# A nanobody against an antitermination protein from Enterobacteriaceae

The target, the antitermination protein: MKKTKFKNLLPRTEAIASLEVGDSILLAPYNDGEYAREQASIKSAAVRKGMHVALKQVMAVIEGEVVQYMIRVTRIK

The starting nanobody, numbered sequentially along its chain: DVQLQASGGGSVQAGGSLRLSCVASQNLFFAVQLGWYRQVPGSQRERVALIEDGKTTYAGSVEGRFTISRDNAKNSIYLQMNNLKPEDSAVYYCRALFSGSYWGQGTQVTVSS

Predicted starting complex, target first:
């Protein structure tokens, strides 16, 4: 079975700017970047928009196999 | 680009039922939040129902009467509205959060006495 990877649908800054308090979205890392680098980039973008976000690395698992790591972004303030 | 198409609105007598549907242009597997919102002219938009992490939550005014659900095979989310009241009259919007926030076009629900 062909597995479909999650893709970012908007530029990162636009996706973050669309968040209301309590909203959560998923972002795919740019160029399969490491979580720590992606975390710093996402938090910096949120701060520039006057937001406070919480981040969590999550993974999609299909048939016992990890198919993609992603970043869940939740606006808390 | 995700597009959401809401349908199923209409006019109904108080005590009646309606089922709203919202079809997404892509599968819902990666949707983090799925919800229904409503707005009466001159008021702020109100969240009515939400699915997040397999859990559903509802606004207090609709709890016990409305049920949000999803059908991943059809890329759809639904709002079953039972025991409708005139104060449920509004434009209803579906919303999905993937890597951004996406809104459906509104569908009018009108409940008459």

All structures and changes in binding described here are computed predictions, not laboratory measurements.

## The loops around target F6 and D23

Step 1 changes the binder from F to Y at position 30 and from L to N at position 97. F30, in CDR1, rests against target K5, F6, L26, A60 and M70, while L97, in CDR3, lies along target D23, S24 and I25. The variant is predicted to bind better and becomes the working design.

Y30 keeps the ring's packing and adds hydrogen bonds to the target backbone at T4 and F6. N97 hydrogen-bonds to target D23 and the S24 backbone. Both mutations probably give polar target atoms a partner that hydrocarbon cannot, though neither can be credited alone.

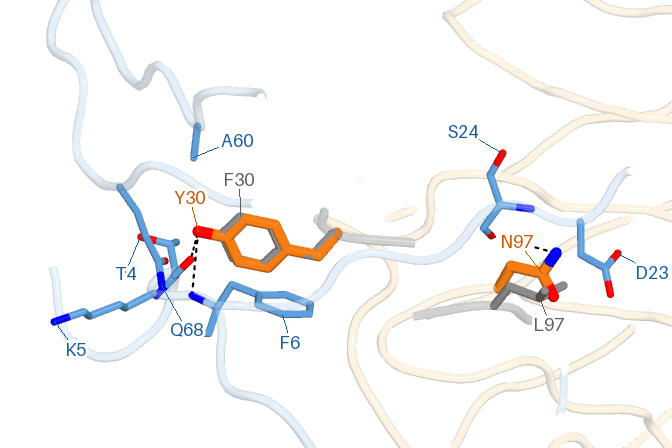
Positions 30 (F to Y) and 97 (L to N) near target T4, F6, D23 and S24, with old side chains gray, new ones orange and target residues blue. Only one of the repeated predictions is pictured each time, with dashes for its possible hydrogen bonds; the text follows the consensus of the predictions, so the two can differ.

Step 2 tries D to V at position 53, in CDR2, and S to F at position 99, in CDR3. D53 forms a salt bridge with target R72, and S99 touches target F6, N8 and L9, hydrogen-bonding to the L9 backbone. The pair is expected to hurt badly. No reliable pose emerges, perhaps because valine has no charge and phenylalanine's ring cannot hydrogen-bond.

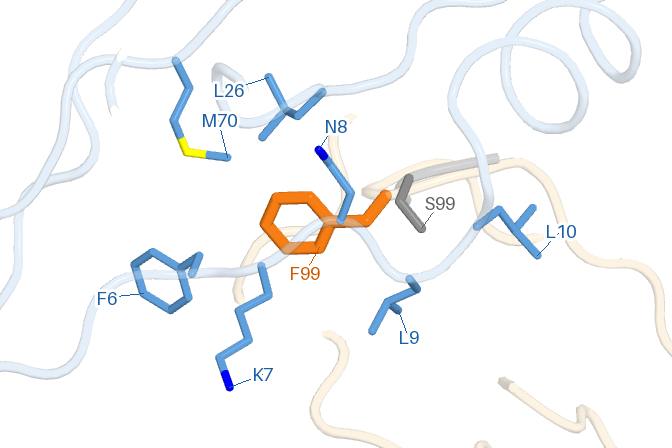
S to F at position 99, beside target F6, N8 and L9.

Step 3 makes R to G at position 95 and F to W at position 98, both in CDR3. R95 forms a salt bridge with target D23, touches E20 and bonds to the S18 backbone; F98 pairs backbone to backbone with target L26. Predicted binding is far worse, and the binder's placement is uncertain. Losing a positive charge beside acidic residues is a plausible cause.

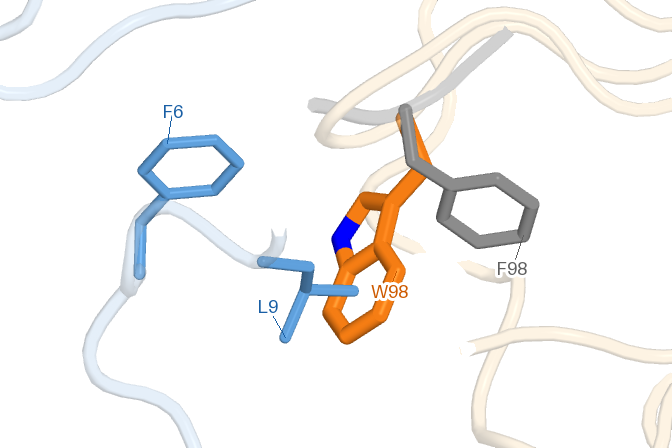
F to W at position 98, overlaid on the earlier pose near target F6 and L9.

Step 4 combines Q to G at position 33, in CDR1, with R to G at position 95. Q33 bonds to the target backbone at G22 and S24 and lies against S24 and D23, the partner of binder R95. This is expected to hurt greatly. The complex has no dependable arrangement, probably because glycine leaves no side chain to hold this strand.

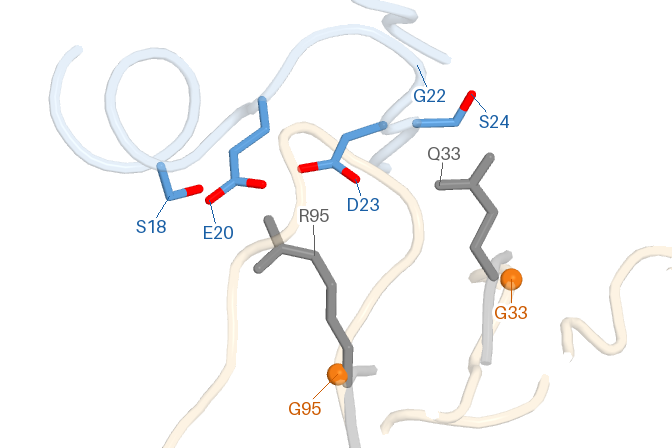
Q to G at position 33 and R to G at position 95, overlaid on the earlier pose near target E20, G22 and D23.

Step 5 brings R to P at position 95 and N to S at position 97, replacing residues that both engage target D23. The variant is predicted to bind far worse, with no clear docking position. Proline removes the charge and may distort the loop, while serine may fall short of asparagine's partners.

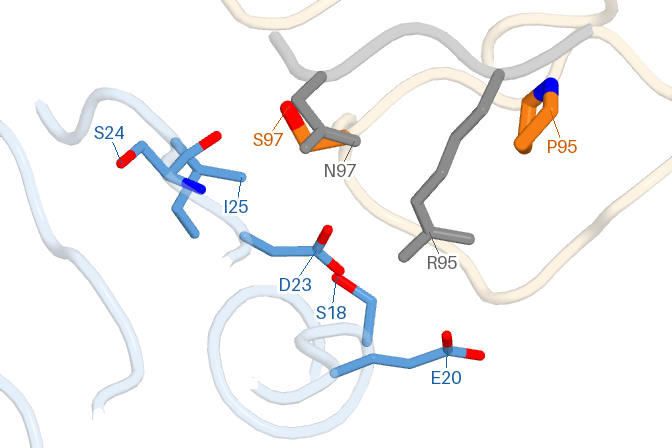
R to P at position 95 and N to S at position 97, overlaid on the earlier pose near target E20, D23 and S24.

## The target's helix and strands

Step 6 makes R to K at position 95 and G to A at position 100. R95 reaches target S18, E20 and D23, whereas G100 only grazes target L10, A15, S18 and I25. These mutations are expected to help, and both enter the working design.

K95 gives up the bond to target S18 but forms salt bridges with both E20 and D23. A100 settles against target L10 and the helix residue A15. The gain may come from better charge pairing, from a methyl group filling a small gap, or from both.

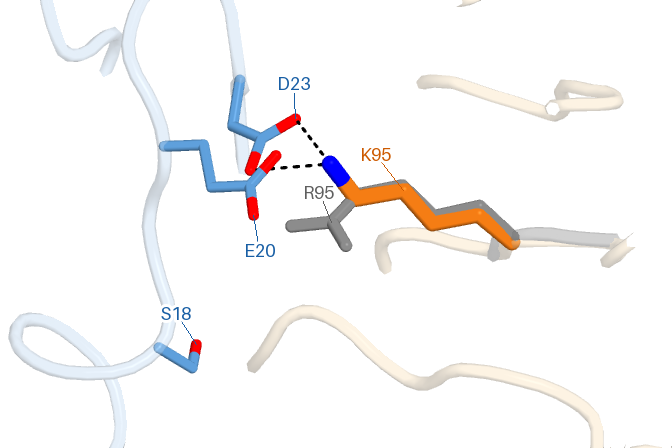
R to K at position 95, with target S18, E20 and D23.

Step 7 pairs Q to N at position 33 with S to F at position 99. Both old side chains bond to target backbone, Q33 at G22 and S24, and S99 at L9. Binding is predicted to be far worse, and no pose is trustworthy. Asparagine keeps the amide but is a carbon shorter, which may put the strand out of reach.

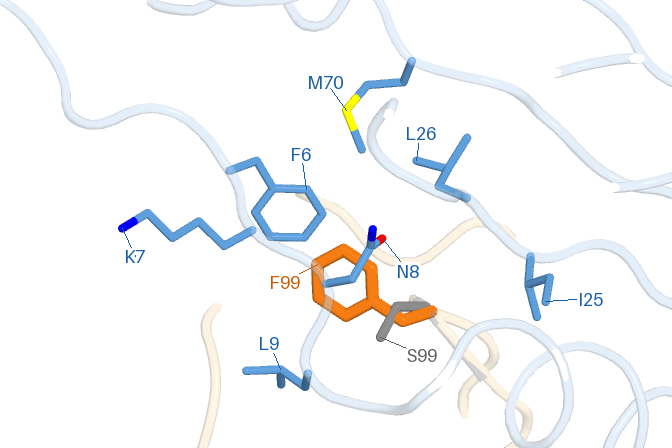
S to F at position 99, among target F6, L9 and L26.

Step 8 introduces N to K at position 97 and F to Y at position 98. N97 bonds to target D23 and S24 and touches I25, next to the backbone pairing of F98 with target L26. The mutations are expected to hurt severely, leaving the geometry unresolved. Although lysine could pair with an aspartate, it may be too long where the chains run so close.

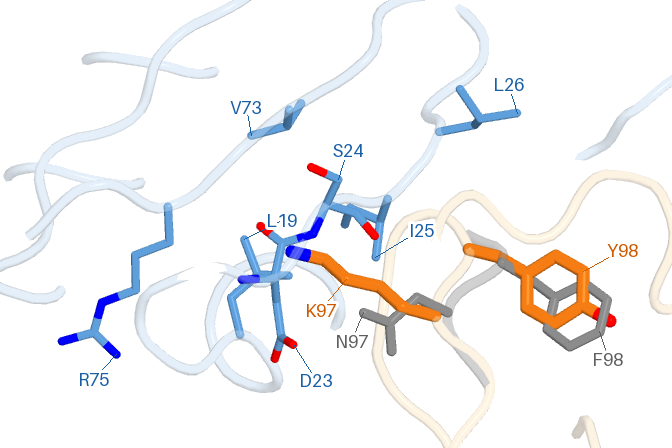
N to K at position 97 and F to Y at position 98, overlaid on the earlier pose near target D23, S24 and L26.

Step 9 tests Q to V at position 33 and S to G at position 101. Q33 holds the target strand at G22 and S24, while S101 touches target S18 and bonds to it through its own backbone. The result is predicted to bind far worse and cannot be placed with confidence. Valine's inability to replace the amide's hydrogen bonds is a likely contributor.

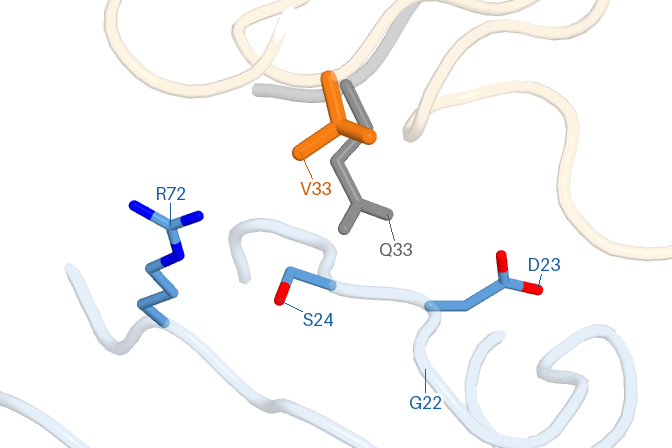
Q to V at position 33, overlaid on the earlier pose near target G22, D23 and S24.

## Target R72 and the patch around F6

Step 10 makes D to A at position 53 and S to T at position 99. D53 pairs with target R72, and S99 meets target F6 and the L9 backbone. This is expected to hurt greatly. A53 finds no lasting partner, T99 touches target N8 instead, and binder Y30 loses its bond to target T4. Small substitutions thus seem able to unsettle a separate loop.

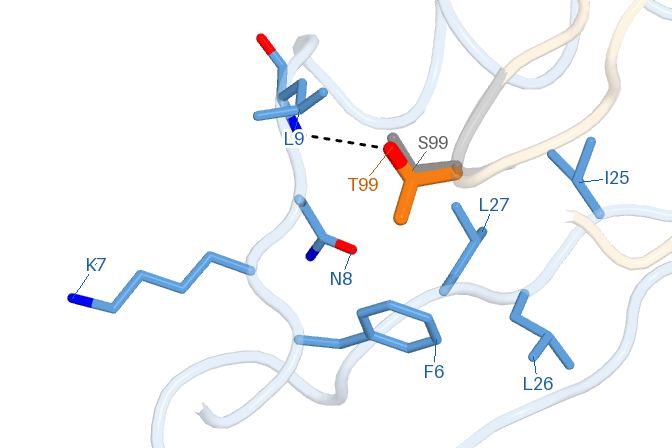
S to T at position 99, near target F6, N8 and L9.

Step 11 tries Y to M at position 30 and E to Q at position 52. Y30 covers target K5, F6, L26, A60 and M70 and bonds to the T4 backbone; E52 forms a salt bridge with target R72. Predicted binding is far worse. M30 reaches only target F6, and Q52 merely brushes target S24 and R72. The missing ring and the missing charge may both matter.

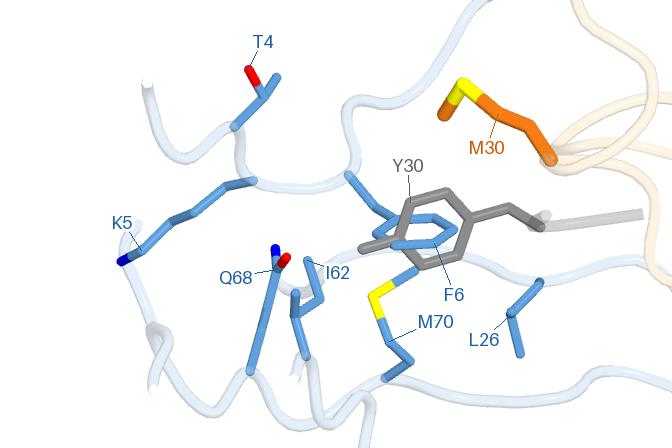
Y to M at position 30, facing target T4, F6, L26 and M70.

Step 12 combines Y to K at position 30 with D to A at position 53, altering the ring on that same patch and a partner of target R72. The variant is predicted to bind worse. K30 keeps only target F6, and A53 makes no stable contact. Binder F29 and F98 pick up target F6 and L9 respectively, apparently too little to compensate.

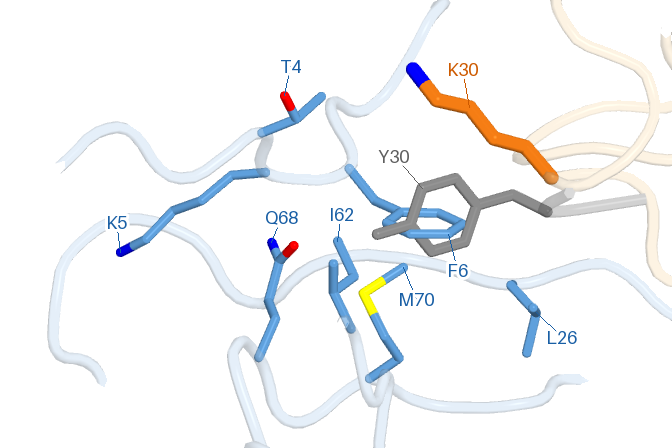
Y to K at position 30, facing target K5, F6 and M70.

Step 13 makes F to K at position 29 and E to K at position 52. F29 leans on target I62, and E52 pairs with target R72. The lysines are expected to hurt badly, and no convincing complex results. K52 would probably repel the arginine, while K29 would set a charge against a hydrophobic side chain.

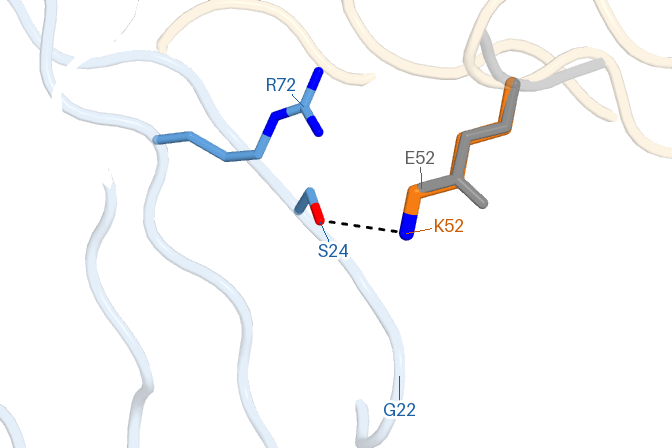
E to K at position 52, near target G22, S24 and R72.

Step 14 joins Y to Q at position 30 with Q to N at position 33. Y30 spans the patch around target F6, and Q33 bonds to target G22 and S24. The design is predicted to bind far worse, with its orientation in doubt. Glutamine probably covers the patch poorly, and the shorter amide at 33 may compound the loss.

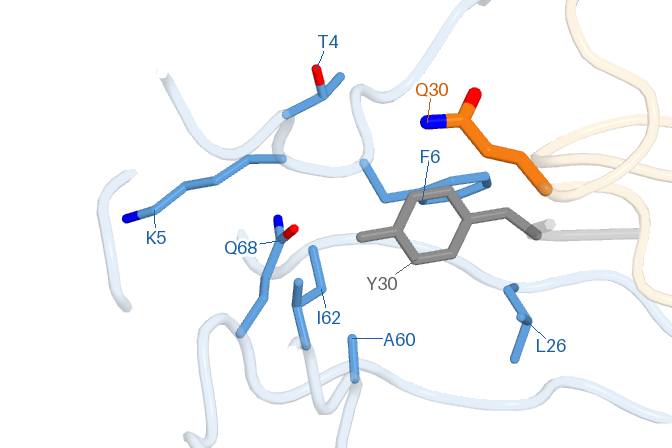
Y to Q at position 30, beside target T4, F6 and A60.

## The target's N-terminal loop and its surroundings

Step 15 introduces Y to W at position 30 and S to H at position 99. Both old residues touch target F6, with Y30 bonding to the target backbone at T4 and S99 at L9. The pair is predicted to bind better and joins the working design.

W30 keeps the bond to target T4, lets go of L26 and extends to K3 and I62, the latter no longer touched by binder F29. H99 lacks serine's hydrogen bond but lies against target F6, L9 and L10. Broader packing by either ring, or both, is the likely benefit.

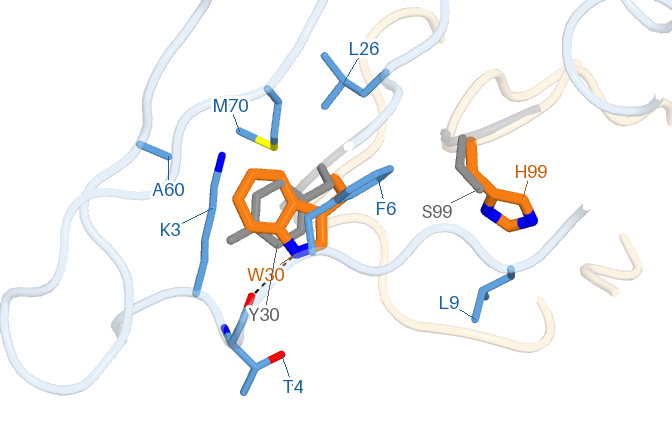
Y to W at position 30 and S to H at position 99, with target K3, T4, F6 and L9.

Step 16 tests H to I at position 99 and S to N at position 101. H99 sits on target F6, L9 and L10, and S101 on target S18. These mutations are expected to hurt severely, and they yield no settled pose. Isoleucine, like threonine before it, branches close to the backbone and may fit position 99 poorly.

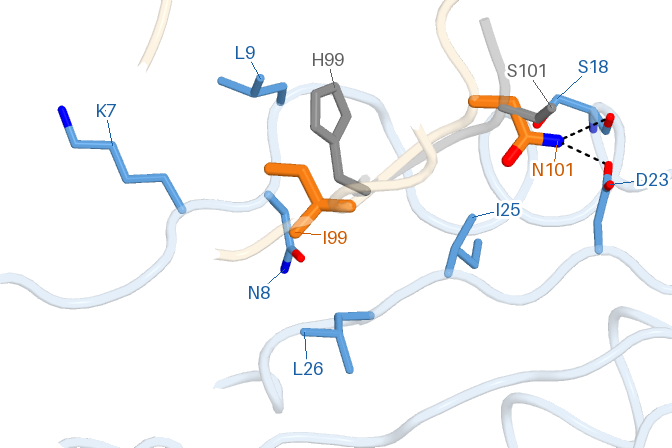
H to I at position 99 and S to N at position 101, near target N8, L9 and S18.

Step 17 makes A to W at position 100 and S to L at position 101, where the old residues meet the target helix at A15 and S18. Predicted binding is far worse. W100 touches target L10, E14 and A15, and L101 touches target S18, L19, D23 and I25. However, the hydrogen bond to S18 disappears, and binder W30 loses target K3, T4 and K5. The added bulk may shift the whole binder.

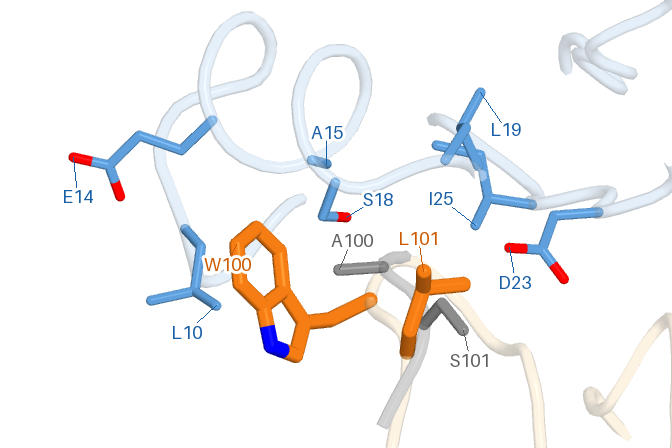
A to W at position 100 and S to L at position 101, against target L10, A15, S18 and I25.

Step 18 tries D to Y at position 53, the partner of target R72, and A to N at position 100, which touches target A15. This is expected to hurt greatly, and the binding mode is left unclear. Tyrosine forfeits the salt bridge, while asparagine may be too polar or large for the methyl group's place.

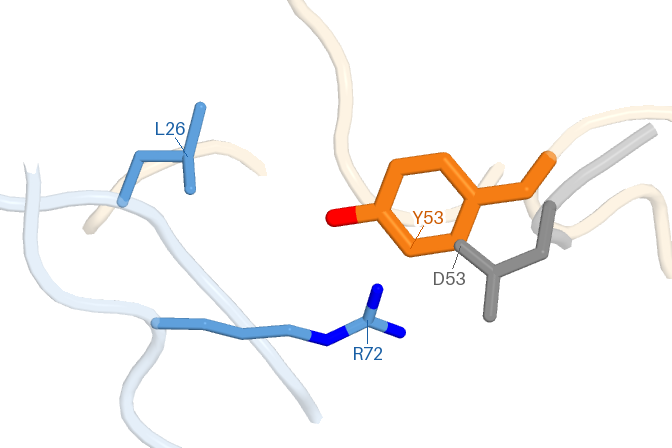
D to Y at position 53, overlaid on the earlier pose near target L26 and R72.

Step 19 pairs W to F at position 30 with Q to N at position 33. W30 stretches across the target's F6 patch, and Q33 bonds to the target backbone at G22 and S24. The variant is predicted to bind far worse and has no reliable pose. The starting design accommodates F30, so suspicion falls on N33, though it is never tested alone.

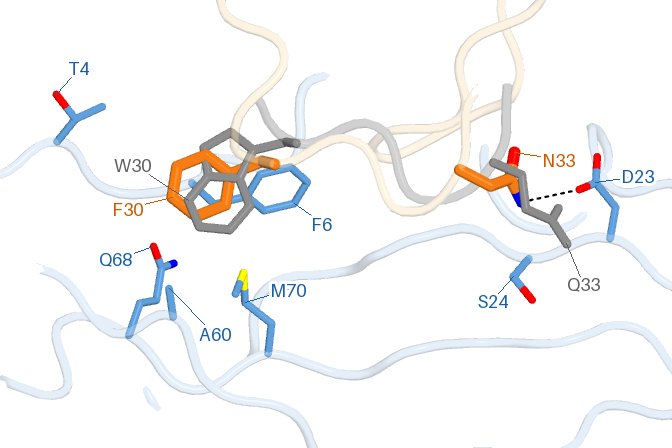
W to F at position 30 and Q to N at position 33, with target F6, D23, S24 and M70.

## The interface as a whole

The best design carries W30, K95, N97, H99 and A100, from steps 1, 6 and 15. It is predicted to bind far better than the start, with a confidently modelled interface.

Its sequence: DVQLQASGGGSVQAGGSLRLSCVASQNLFWAVQLGWYRQVPGSQRERVALIEDGKTTYAGSVEGRFTISRDNAKNSIYLQMNNLKPEDSAVYYCKANFHASYWGQGTQVTVSS

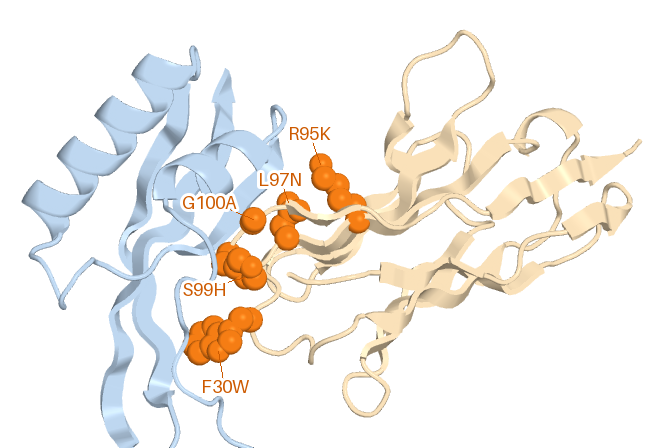
The final complex, with the target pale blue, the binder pale orange and side chains that differ from the start as orange spheres.

The predictions favor an aromatic residue with a hydrogen-bond donor at binder position 30, covering target F6, A60 and M70 while reaching the T4 backbone. Along the target strand from G22 to L26, they favor the amides of binder Q33 and N97, alongside packing by V32 and backbone pairing by F98. They also favor matched charges: lysine at 95 for target E20 and D23, and acids at 52 and 53 for target R72. Histidine suits position 99, and small residues suit 100 and 101 beside the helix.

Because mutations come in pairs, individual blame is uncertain. Still, the predictions argue against losing the ring at 30, shortening 33, removing or reversing the paired charges, placing F, T or I at 99, and crowding the target's helix.